The target is holo-[acyl-carrier-protein] synthase from Spirochaetia.

Target sequence: MIYGIGVDIVDIERMNDSHMTPFVINRLFHPVEIENIPQQGKEAYLASRFAAKEAFVKALHTGFRKIAPRDICVVNDELGRPHYIFSDNVKDLLPKNLTSIHLSISHEKHIAIAYTVIEASM

Starting binder sequence: DEEDIKDFMVIADMLGKDYKQNYKLMKELYKKSKKSKKLKKEFKEVFNIDKGDEQSKELKKVLQ

This is the structural model for those sequences.
Amino acid sequence: MIYGIGVDIVDIERMNDSHMTPFVINRLFHPVEIENIPQQGKEAYLASRFAAKEAFVKALHTGFRKIAPRDICVVNDELGRPHYIFSDNVKDLLPKNLTSIHLSISHEKHIAIAYTVIEASM
Amino acid sequence: DEEDIKDFMVIADMLGKDYKQNYKLMKELYKKSKKSKKLKKEFKEVFNIDKGDEQSKELKKVLQ
């Protein structure tokens, strides 16, 4: 059963160096995401991660009210597929009957888009 | 600092309306704002701390 669906679009230009100071990055991104910032395509990387965080909190029906963006970590597996790792406070907000969380990310020159489906059983 | 004020504006923009109920994050930003009188004033303006609605009043109590 689908518990929730979320989609978000982020302008890549919002992630430029003048906006993404070390302080801002540390508030919006998980330390693992920060460590993995690529030397090329940094703005698309940050935009895709933030879009994924927005999509998740929309699918969870919470927004960022109880969840800081840095508490949601987006990592890629060895095939390049993205998935979430959560801090404990986020785990406490997941539905108890959770079965799966799906995440897909795509981007172009100007935008990143993320799509999240949260499934739970009866 | 002008960079610190800009940081507050970027964070407010990215979080939208949800920031007033994220007390942990707002406490961290408030600590940063204490670095100067000007920065504390700008924090209050960027985040509408003195708006007078219930959410702003509750946030103000949390930050005290």
């Amino acid at each position: 059963m689908i518990y929730g669906i979320g989609v978000d679009i982020v302008d890549i230009e919002r992630m430029n160096d003048s906006h993404m100071t070390p302080f801002v990055i540390n508030r919006l991104f998980h330390p693992v995401e920060i460590e993995n910032i690529p030397q090329q395509g940094k703005e698309a990387y940050l935009a895709s991660r933030f879009a994924a965080k927005e999509a998740f909190v929309k699918a969870l029906h919470t927004g960022f009210r109880k969840i800081a963006p840095r508490d949601i970590c987006v990592v890629n597996d060895e095939l390049g597929r993205p998935h979430y790792i959560f801090s404990d406070n986020v785990k406490d907000l997941l539905p108890k009957n959770l079965t799966s969380i799906h995440l897909s990310i795509s981007h172009e020159k100007h935008i990143a888009i993320a799509y999240t489906v949260i499934e739970a059983s009866m | 600092d002008e960079e610190d004020i800009k940081d507050f504006m970027v964070i407010a923009d990215m979080l939208g309306k949800d920031y007033k109920q994220n007390y942990k994050l707002m406490k961290e930003l408030y600590k940063k704002s204490k670095k100067s009188k000007k920065l504390k004033k700008e924090f209050k303006e960027v985040f509408n701390i003195d708006k007078g609605d219930e959410q702003s009043k509750e946030l103000k109590k949390v930050l005290q």

Every structure and binding outcome described here is a computational prediction, not a measurement.

## Mutant 1

The starting binder, our first incumbent, receives p.Asp7Lys, p.Gln21Glu and p.Leu29Met. Its Asp7 hydrogen-bonds to target Thr21 and rests against Phe23 and Val24, while its Gln21 and Leu29 touch target Arg65 and Phe23, respectively.

The predicted interface is far worse than the incumbent's, and no reliable binding mode emerges. Lysine cannot accept a hydrogen bond as aspartate does, which may matter beside target Thr21.

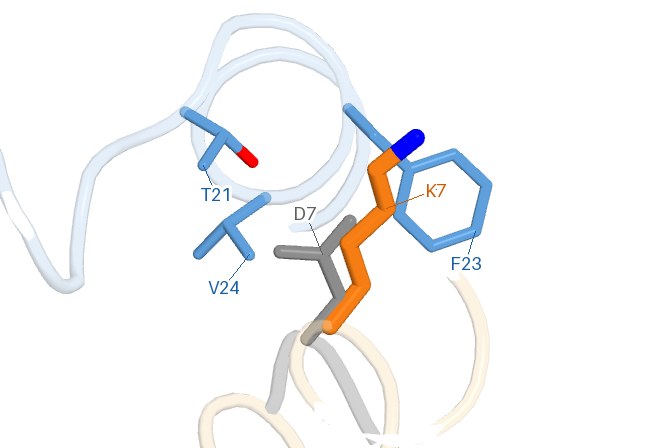
Binder change p.Asp7Lys near target Thr21, Phe23 and Val24, with the old side chain gray, the new one orange and target residues blue. Only one of the repeated predictions is pictured each time, with dashes for its possible hydrogen bonds; the text follows the consensus of the predictions, so the two can differ.

## Mutant 2

The changes are p.Val10Met, p.Ile11Tyr and p.Asn22Met. Binder Val10 touches target His19 and Val24, binder Ile11 meets target Phe23, Val24 and Arg27, and binder Asn22 hydrogen-bonds to the target backbone at Phe64 and Ile67.

With these applied, predicted binding falls sharply, and the binder cannot be placed with confidence. Tyrosine may crowd the site, and methionine cannot replace asparagine's side-chain hydrogen bonds.

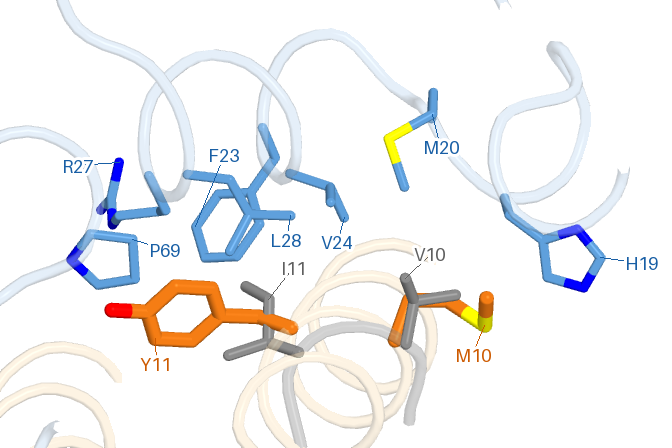
Binder changes p.Ile11Tyr and p.Val10Met near target His19, Phe23, Val24 and Arg27.

## Mutant 3

Here p.Leu15Phe accompanies p.Leu29Ile. Binder Leu15 lies against target Phe64 and Pro69, and binder Leu29 against target Phe23.

The pair produces a loss in predicted binding, leaving the orientation uncertain. Both positions remain hydrophobic, so shape is the likelier problem, perhaps the rigid ring at 15.

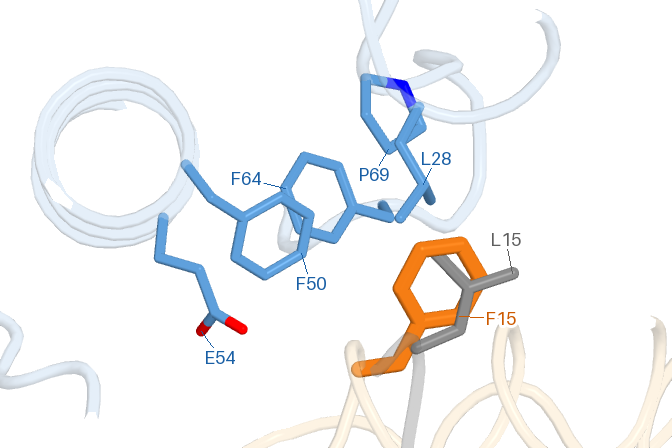
Binder change p.Leu15Phe among target Leu28, Phe50, Phe64 and Pro69.

## Mutant 4

This mutant combines p.Lys6Ile, p.Asp7Glu and p.Leu29Gly. The binder's Lys6 hydrogen-bonds to target Ser18, its Asp7 to target Thr21, and its Leu29 touches target Phe23.

It is predicted to grip far less firmly than the incumbent and has no dependable placement. Isoleucine lacks a polar tip, glutamate may overreach, and glycine removes packing and tends to destabilize helices. Any of these could contribute.

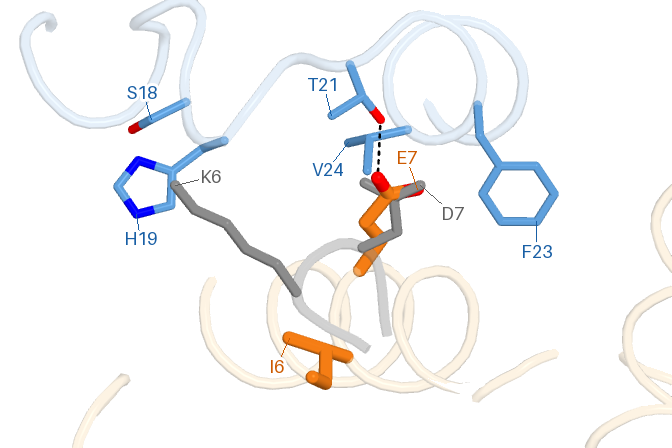
Binder changes p.Asp7Glu and p.Lys6Ile near target Ser18, Thr21, Phe23 and Val24.

## Mutant 5

Next come p.Ile11Leu and p.Gly52Pro. Binder Ile11 touches target Phe23, Val24 and Arg27, whereas binder Gly52, in the fourth helix, has no consistent partner.

The modelled interface is far better, and this mutant becomes the incumbent. The binder shifts position: its Leu11 adds target Leu28, and its Pro52 meets target Arg65. Binder Met14 gains target Met20, and binder Leu15 gains target Leu28 and Phe50, while the binder's Asp13 salt bridge to target Arg14 disappears.

Fuller hydrophobic burial probably outweighs the lost polar contacts. Leucine suits a helix, and proline may stiffen the backbone, but their contributions cannot be separated.

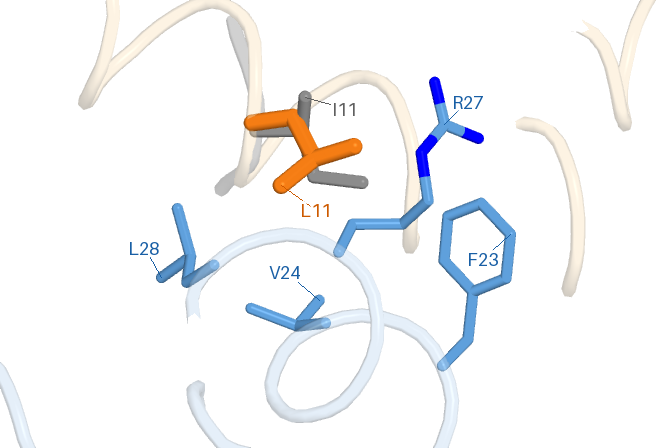
Binder change p.Ile11Leu beside target Phe23, Val24, Arg27 and Leu28.

## Mutant 6

The new incumbent receives p.Leu15Ile, p.Phe47Tyr and p.Ile49Thr. Binder Leu15 contacts target Leu28, Phe50, Phe64 and Pro69. Binder Phe47 touches target Phe23, and both it and binder Ile49 make backbone hydrogen bonds to target Arg27.

Binding is expected to go down. Binder Tyr47 and Thr49 preserve their predecessors' contacts, but Ile15 loses target Phe50. Branching close to the backbone may fill this hydrophobic patch less well.

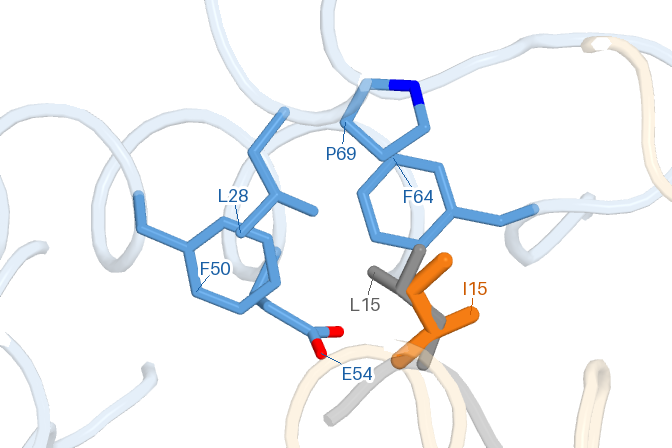
Binder change p.Leu15Ile among target Leu28, Phe50, Phe64 and Pro69.

## Mutant 7

The changes p.Val10Phe, p.Leu11Tyr and p.Asp53Tyr introduce aromatic rings. Binder Val10 touches target Val24, and binder Leu11 touches target Phe23, Val24, Arg27 and Leu28. Binder Asp53 lies against target Arg65 and Lys66, sharing a backbone hydrogen bond with the former.

They produce a large predicted loss. Binder Phe10 adds target His19 and Met20, and binder Tyr11 trades target Val24 for Pro69. Binder Tyr53 keeps only the backbone bond, and binder Asp50 loses its salt bridge to target Arg27. The rings may disturb the fit while removing a negative charge from a basic neighborhood.

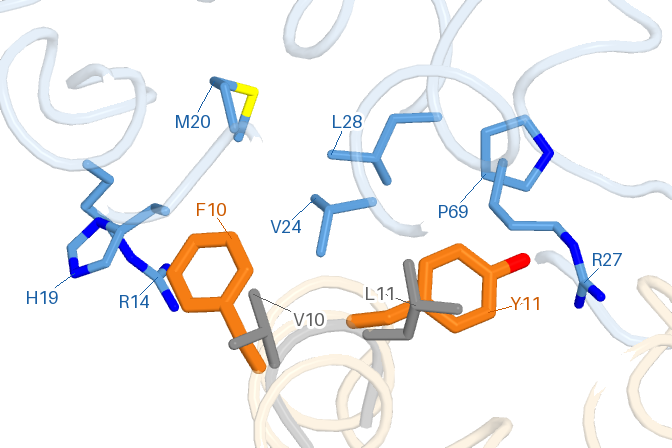
Binder changes p.Leu11Tyr and p.Val10Phe near target His19, Met20, Val24, Leu28 and Pro69.

## Mutant 8

Here p.Asp18Glu joins p.Lys51Gln. Binder Asp18 forms a salt bridge with target Arg65, and binder Lys51 forms one with target Asp71 while touching Asn89.

The mutant is predicted to hold the target far less firmly, without a trustworthy binding mode. One change lengthens an acid and the other removes a charge, and this result alone cannot apportion the loss.

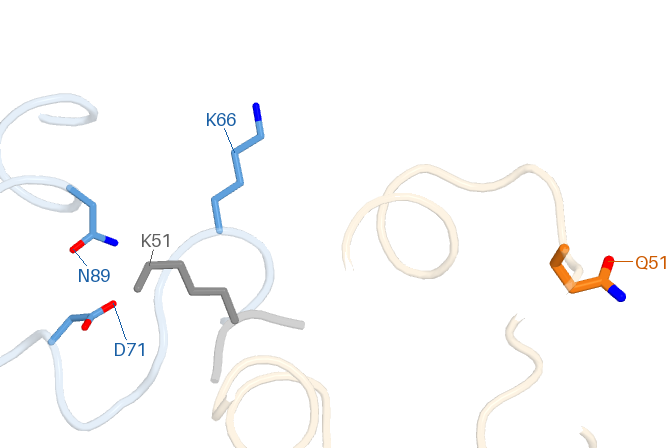
Binder change p.Lys51Gln, overlaid on the incumbent's pose, near target Lys66, Asp71 and Asn89.

## Mutant 9

Now p.Asp18Glu is paired with p.Pro52Ala. Both original binder residues touch target Arg65, Asp18 through a salt bridge.

The computed interface is far worse than the incumbent's. Binder Glu18 keeps the bridge, but Ala52 makes no lasting contact and the binder shifts. Its Met14 loses target Met20 and its Leu15 loses target Phe50, undoing gains from mutant 5. This suggests that proline helps hold the favorable orientation, although glutamate may share responsibility.

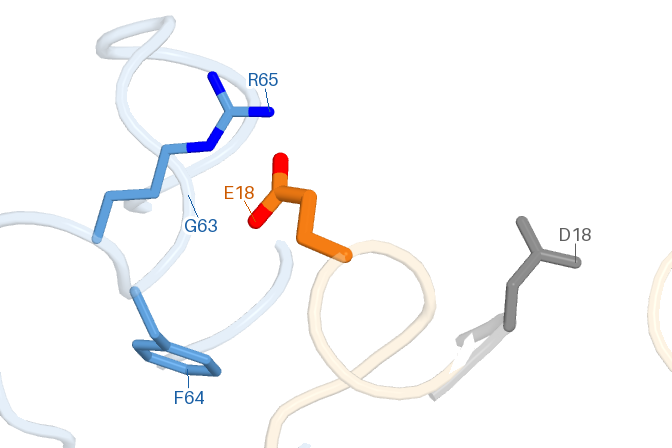
Binder change p.Asp18Glu near target Gly63, Phe64 and Arg65, with the old binder overlaid on the new pose.

## Mutant 10

This mutant carries p.Ile5Leu, p.Phe47Leu and p.Lys51Gln. Binder Ile5 has no regular target contact, binder Phe47 meets target Phe23 and Arg27, and binder Lys51 pairs with target Asp71 and touches Asn89.

Predicted binding goes up, and all three changes pass into the new incumbent. Binder Leu5 still lacks a partner, and Leu47 keeps the old contacts. Binder Gln51 hydrogen-bonds to target Asp71 and lies against Lys66, while binder Pro52 gains target Phe64. Binder Asp50 also no longer sits close to the like-charged target Asp71.

A neutral amide may suit a site flanked by both charges, though no change is isolated. The result also points toward p.Asp18Glu as the liability in mutant 8.

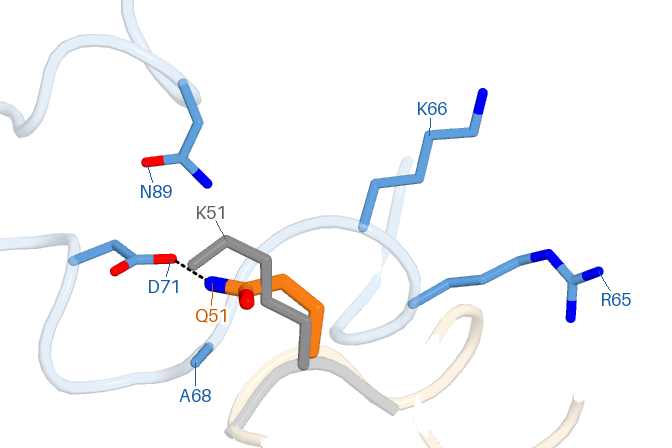
Binder change p.Lys51Gln near target Arg65, Lys66, Asp71 and Asn89.

## Mutant 11

The changes are p.Asp7Trp, p.Asn48Pro and p.Pro52Ser. Binder Asp7 hydrogen-bonds to target Thr21, binder Asn48 only grazes target Phe23 and Arg27, and binder Pro52 rests on target Phe64 and Arg65.

Together they produce a large predicted loss, with no convincing placement. Tryptophan may be too bulky, the new proline may distort the third helix, and serine lacks the old proline's rigid ring.

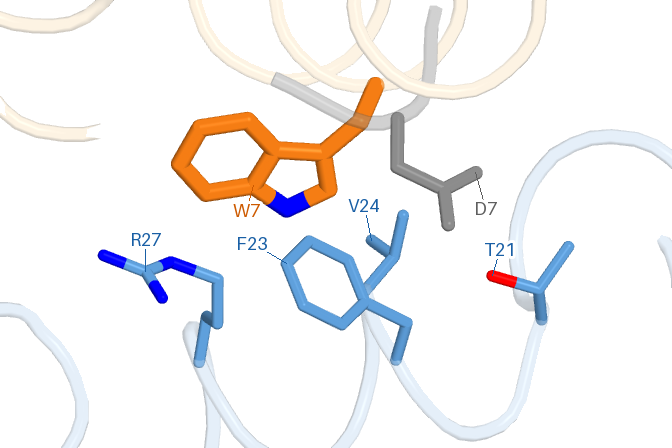
Binder change p.Asp7Trp near target Thr21, Phe23, Val24 and Arg27.

## Mutant 12

Next are p.Leu47Phe, p.Asp50Glu and p.Pro52His. The binder's Leu47 touches target Phe23, its Asp50 forms a salt bridge with target Arg27, and its Pro52 contacts target Phe64 and Arg65.

The modelled grip is far weaker, and the orientation is unresolved. Earlier incumbents accommodate Phe47, so the longer acid or the missing proline is the likelier cause.

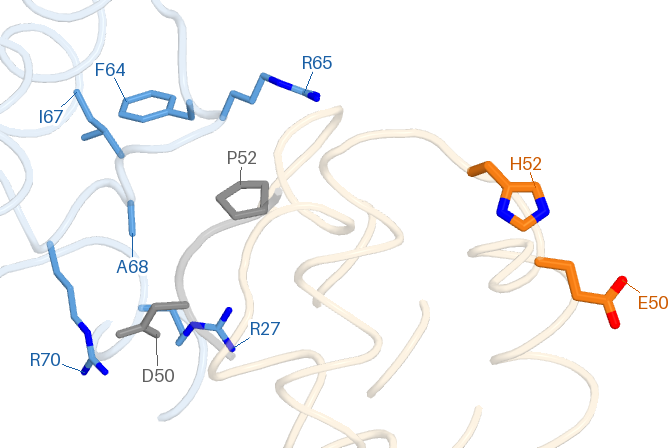
Binder changes p.Pro52His and p.Asp50Glu, overlaid on the incumbent's pose, near target Arg27, Phe64 and Arg65.

## Mutant 13

This mutant combines p.Met14Gln, p.Asp50Glu and p.Asp53Asn. Binder Met14 nestles among target Met15, Met20, Leu28 and Phe50. Binder Asp50 pairs with target Arg27, and binder Asp53 adjoins target Arg65 and Lys66.

The predicted interface is far worse, with no credible binding mode. Burying a polar amide among hydrophobic residues is probably costly, and altering the acids may weaken attraction to the target's basic side chains.

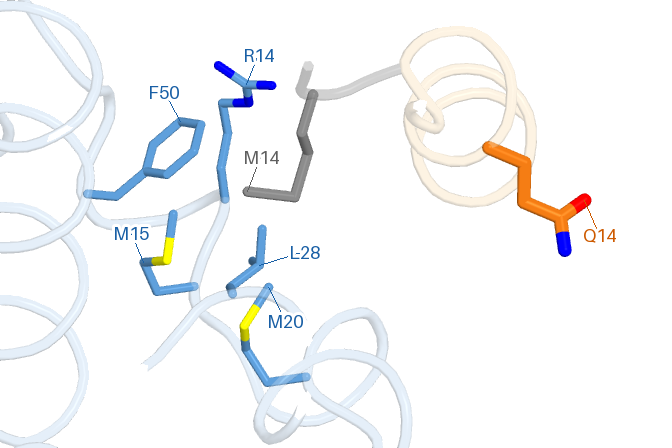
Binder change p.Met14Gln, overlaid on the incumbent's pose, among target Met15, Met20, Leu28 and Phe50.

## Mutant 14

Here p.Asp7Arg accompanies p.Leu15Trp. Binder Asp7 hydrogen-bonds to target Thr21, and binder Leu15 sits among target Leu28, Phe50, Phe64 and Pro69.

Binding is expected to drop steeply, and the complex cannot be modelled confidently. Tryptophan may overfill a space suited to leucine, while arginine reverses the charge at binder position 7.

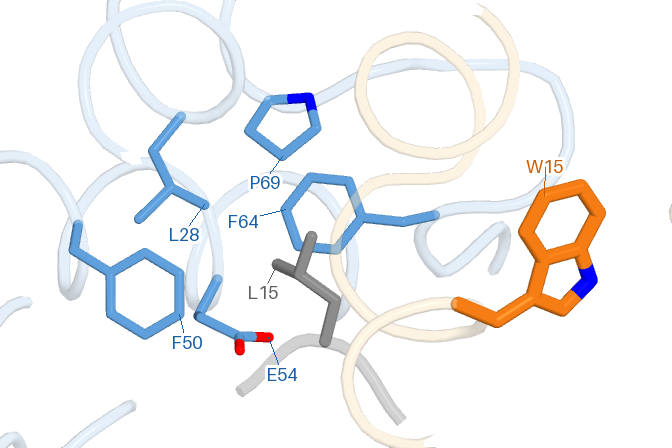
Binder change p.Leu15Trp, overlaid on the incumbent's pose, among target Leu28, Phe50, Phe64 and Pro69.

## Mutant 15

The changes are p.Asp7Gln, p.Val10Leu and p.Leu11Ile. All three original binder residues touch target Val24. Asp7 also meets target Thr21 and Phe23, and Leu11 meets target Phe23, Arg27 and Leu28.

They produce a loss in predicted binding. Binder Gln7 keeps the hydrogen bond to target Thr21 but loses Val24, binder Leu10 adds target His19, and binder Ile11 retains leucine's partners. Farther away, binder Gln51 loses its hydrogen bond to target Asp71. The local contacts do not clearly explain the decline.

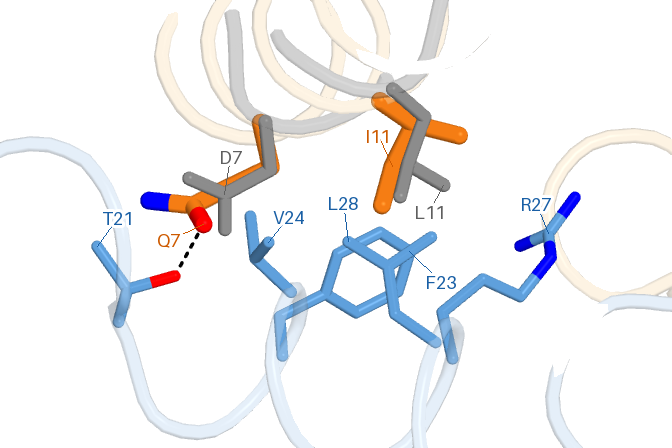
Binder changes p.Leu11Ile and p.Asp7Gln near target Thr21, Phe23, Val24, Arg27 and Leu28.

## Mutant 16

Here p.Asp18Glu is combined with p.Glu42Ile. Binder Asp18 forms a salt bridge with target Arg65, while binder Glu42 has no stable target contact.

The mutant is predicted to grip less firmly. Binder Ile42 also lacks a partner, Glu18 touches target Arg65 without the bridge, and binder Asp53 loses target Lys66. Every mutant containing Glu18 fares worse, even when the bridge survives, suggesting that the shorter acid fits better.

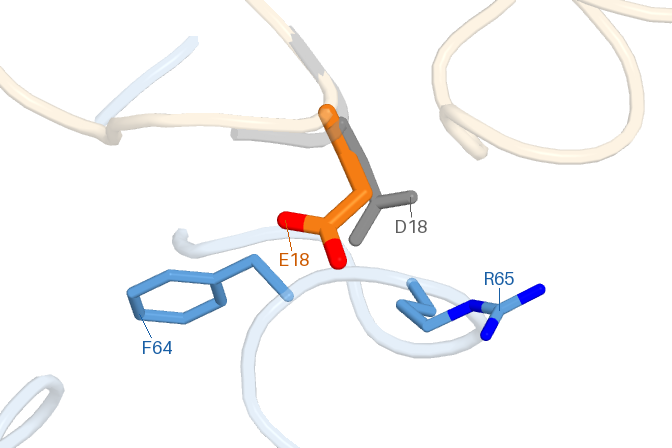
Binder change p.Asp18Glu beside target Phe64 and Arg65.

## What the target wants

The best design is mutant 10, which carries p.Ile5Leu, p.Ile11Leu, p.Phe47Leu, p.Lys51Gln and p.Gly52Pro. Its interface is confidently modelled, and its predicted binding is far better than that of the starting binder.

Final sequence: DEEDLKDFMVLADMLGKDYKQNYKLMKELYKKSKKSKKLKKEFKEVLNIDQPDEQSKELKKVLQ

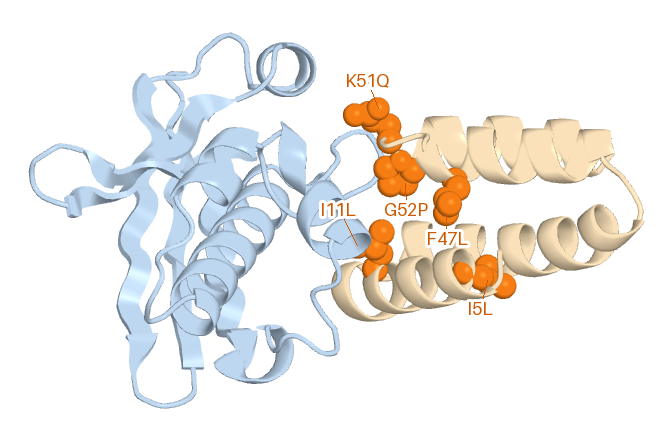
The final complex, with the target pale blue, the binder pale orange and side chains that differ from the start as orange spheres.

The predictions favor a core of nonaromatic hydrophobic side chains on the binder's first helix. Val10 and Leu11 cover target Val24, while Leu11, Met14 and Leu15 converge on target Leu28, the latter two also reaching Phe50. Binder Leu47 adds cover for target Phe23.

Around this core, they favor short acids: binder Asp7 at target Thr21, Asp18 at target Arg65, Asp50 at target Arg27, and Asp53 beside target Arg65 and Lys66. Binder Gln51 offers a neutral partner for target Asp71, and binder Pro52 sets a rigid ring against target Phe64 and Arg65.

They disfavor aromatic rings at binder positions 10, 11 and 15, a polar residue at 14, longer or neutralized versions of the aspartates, and replacement of Pro52. Because every mutant combines changes, these preferences are inferences from patterns rather than isolated effects.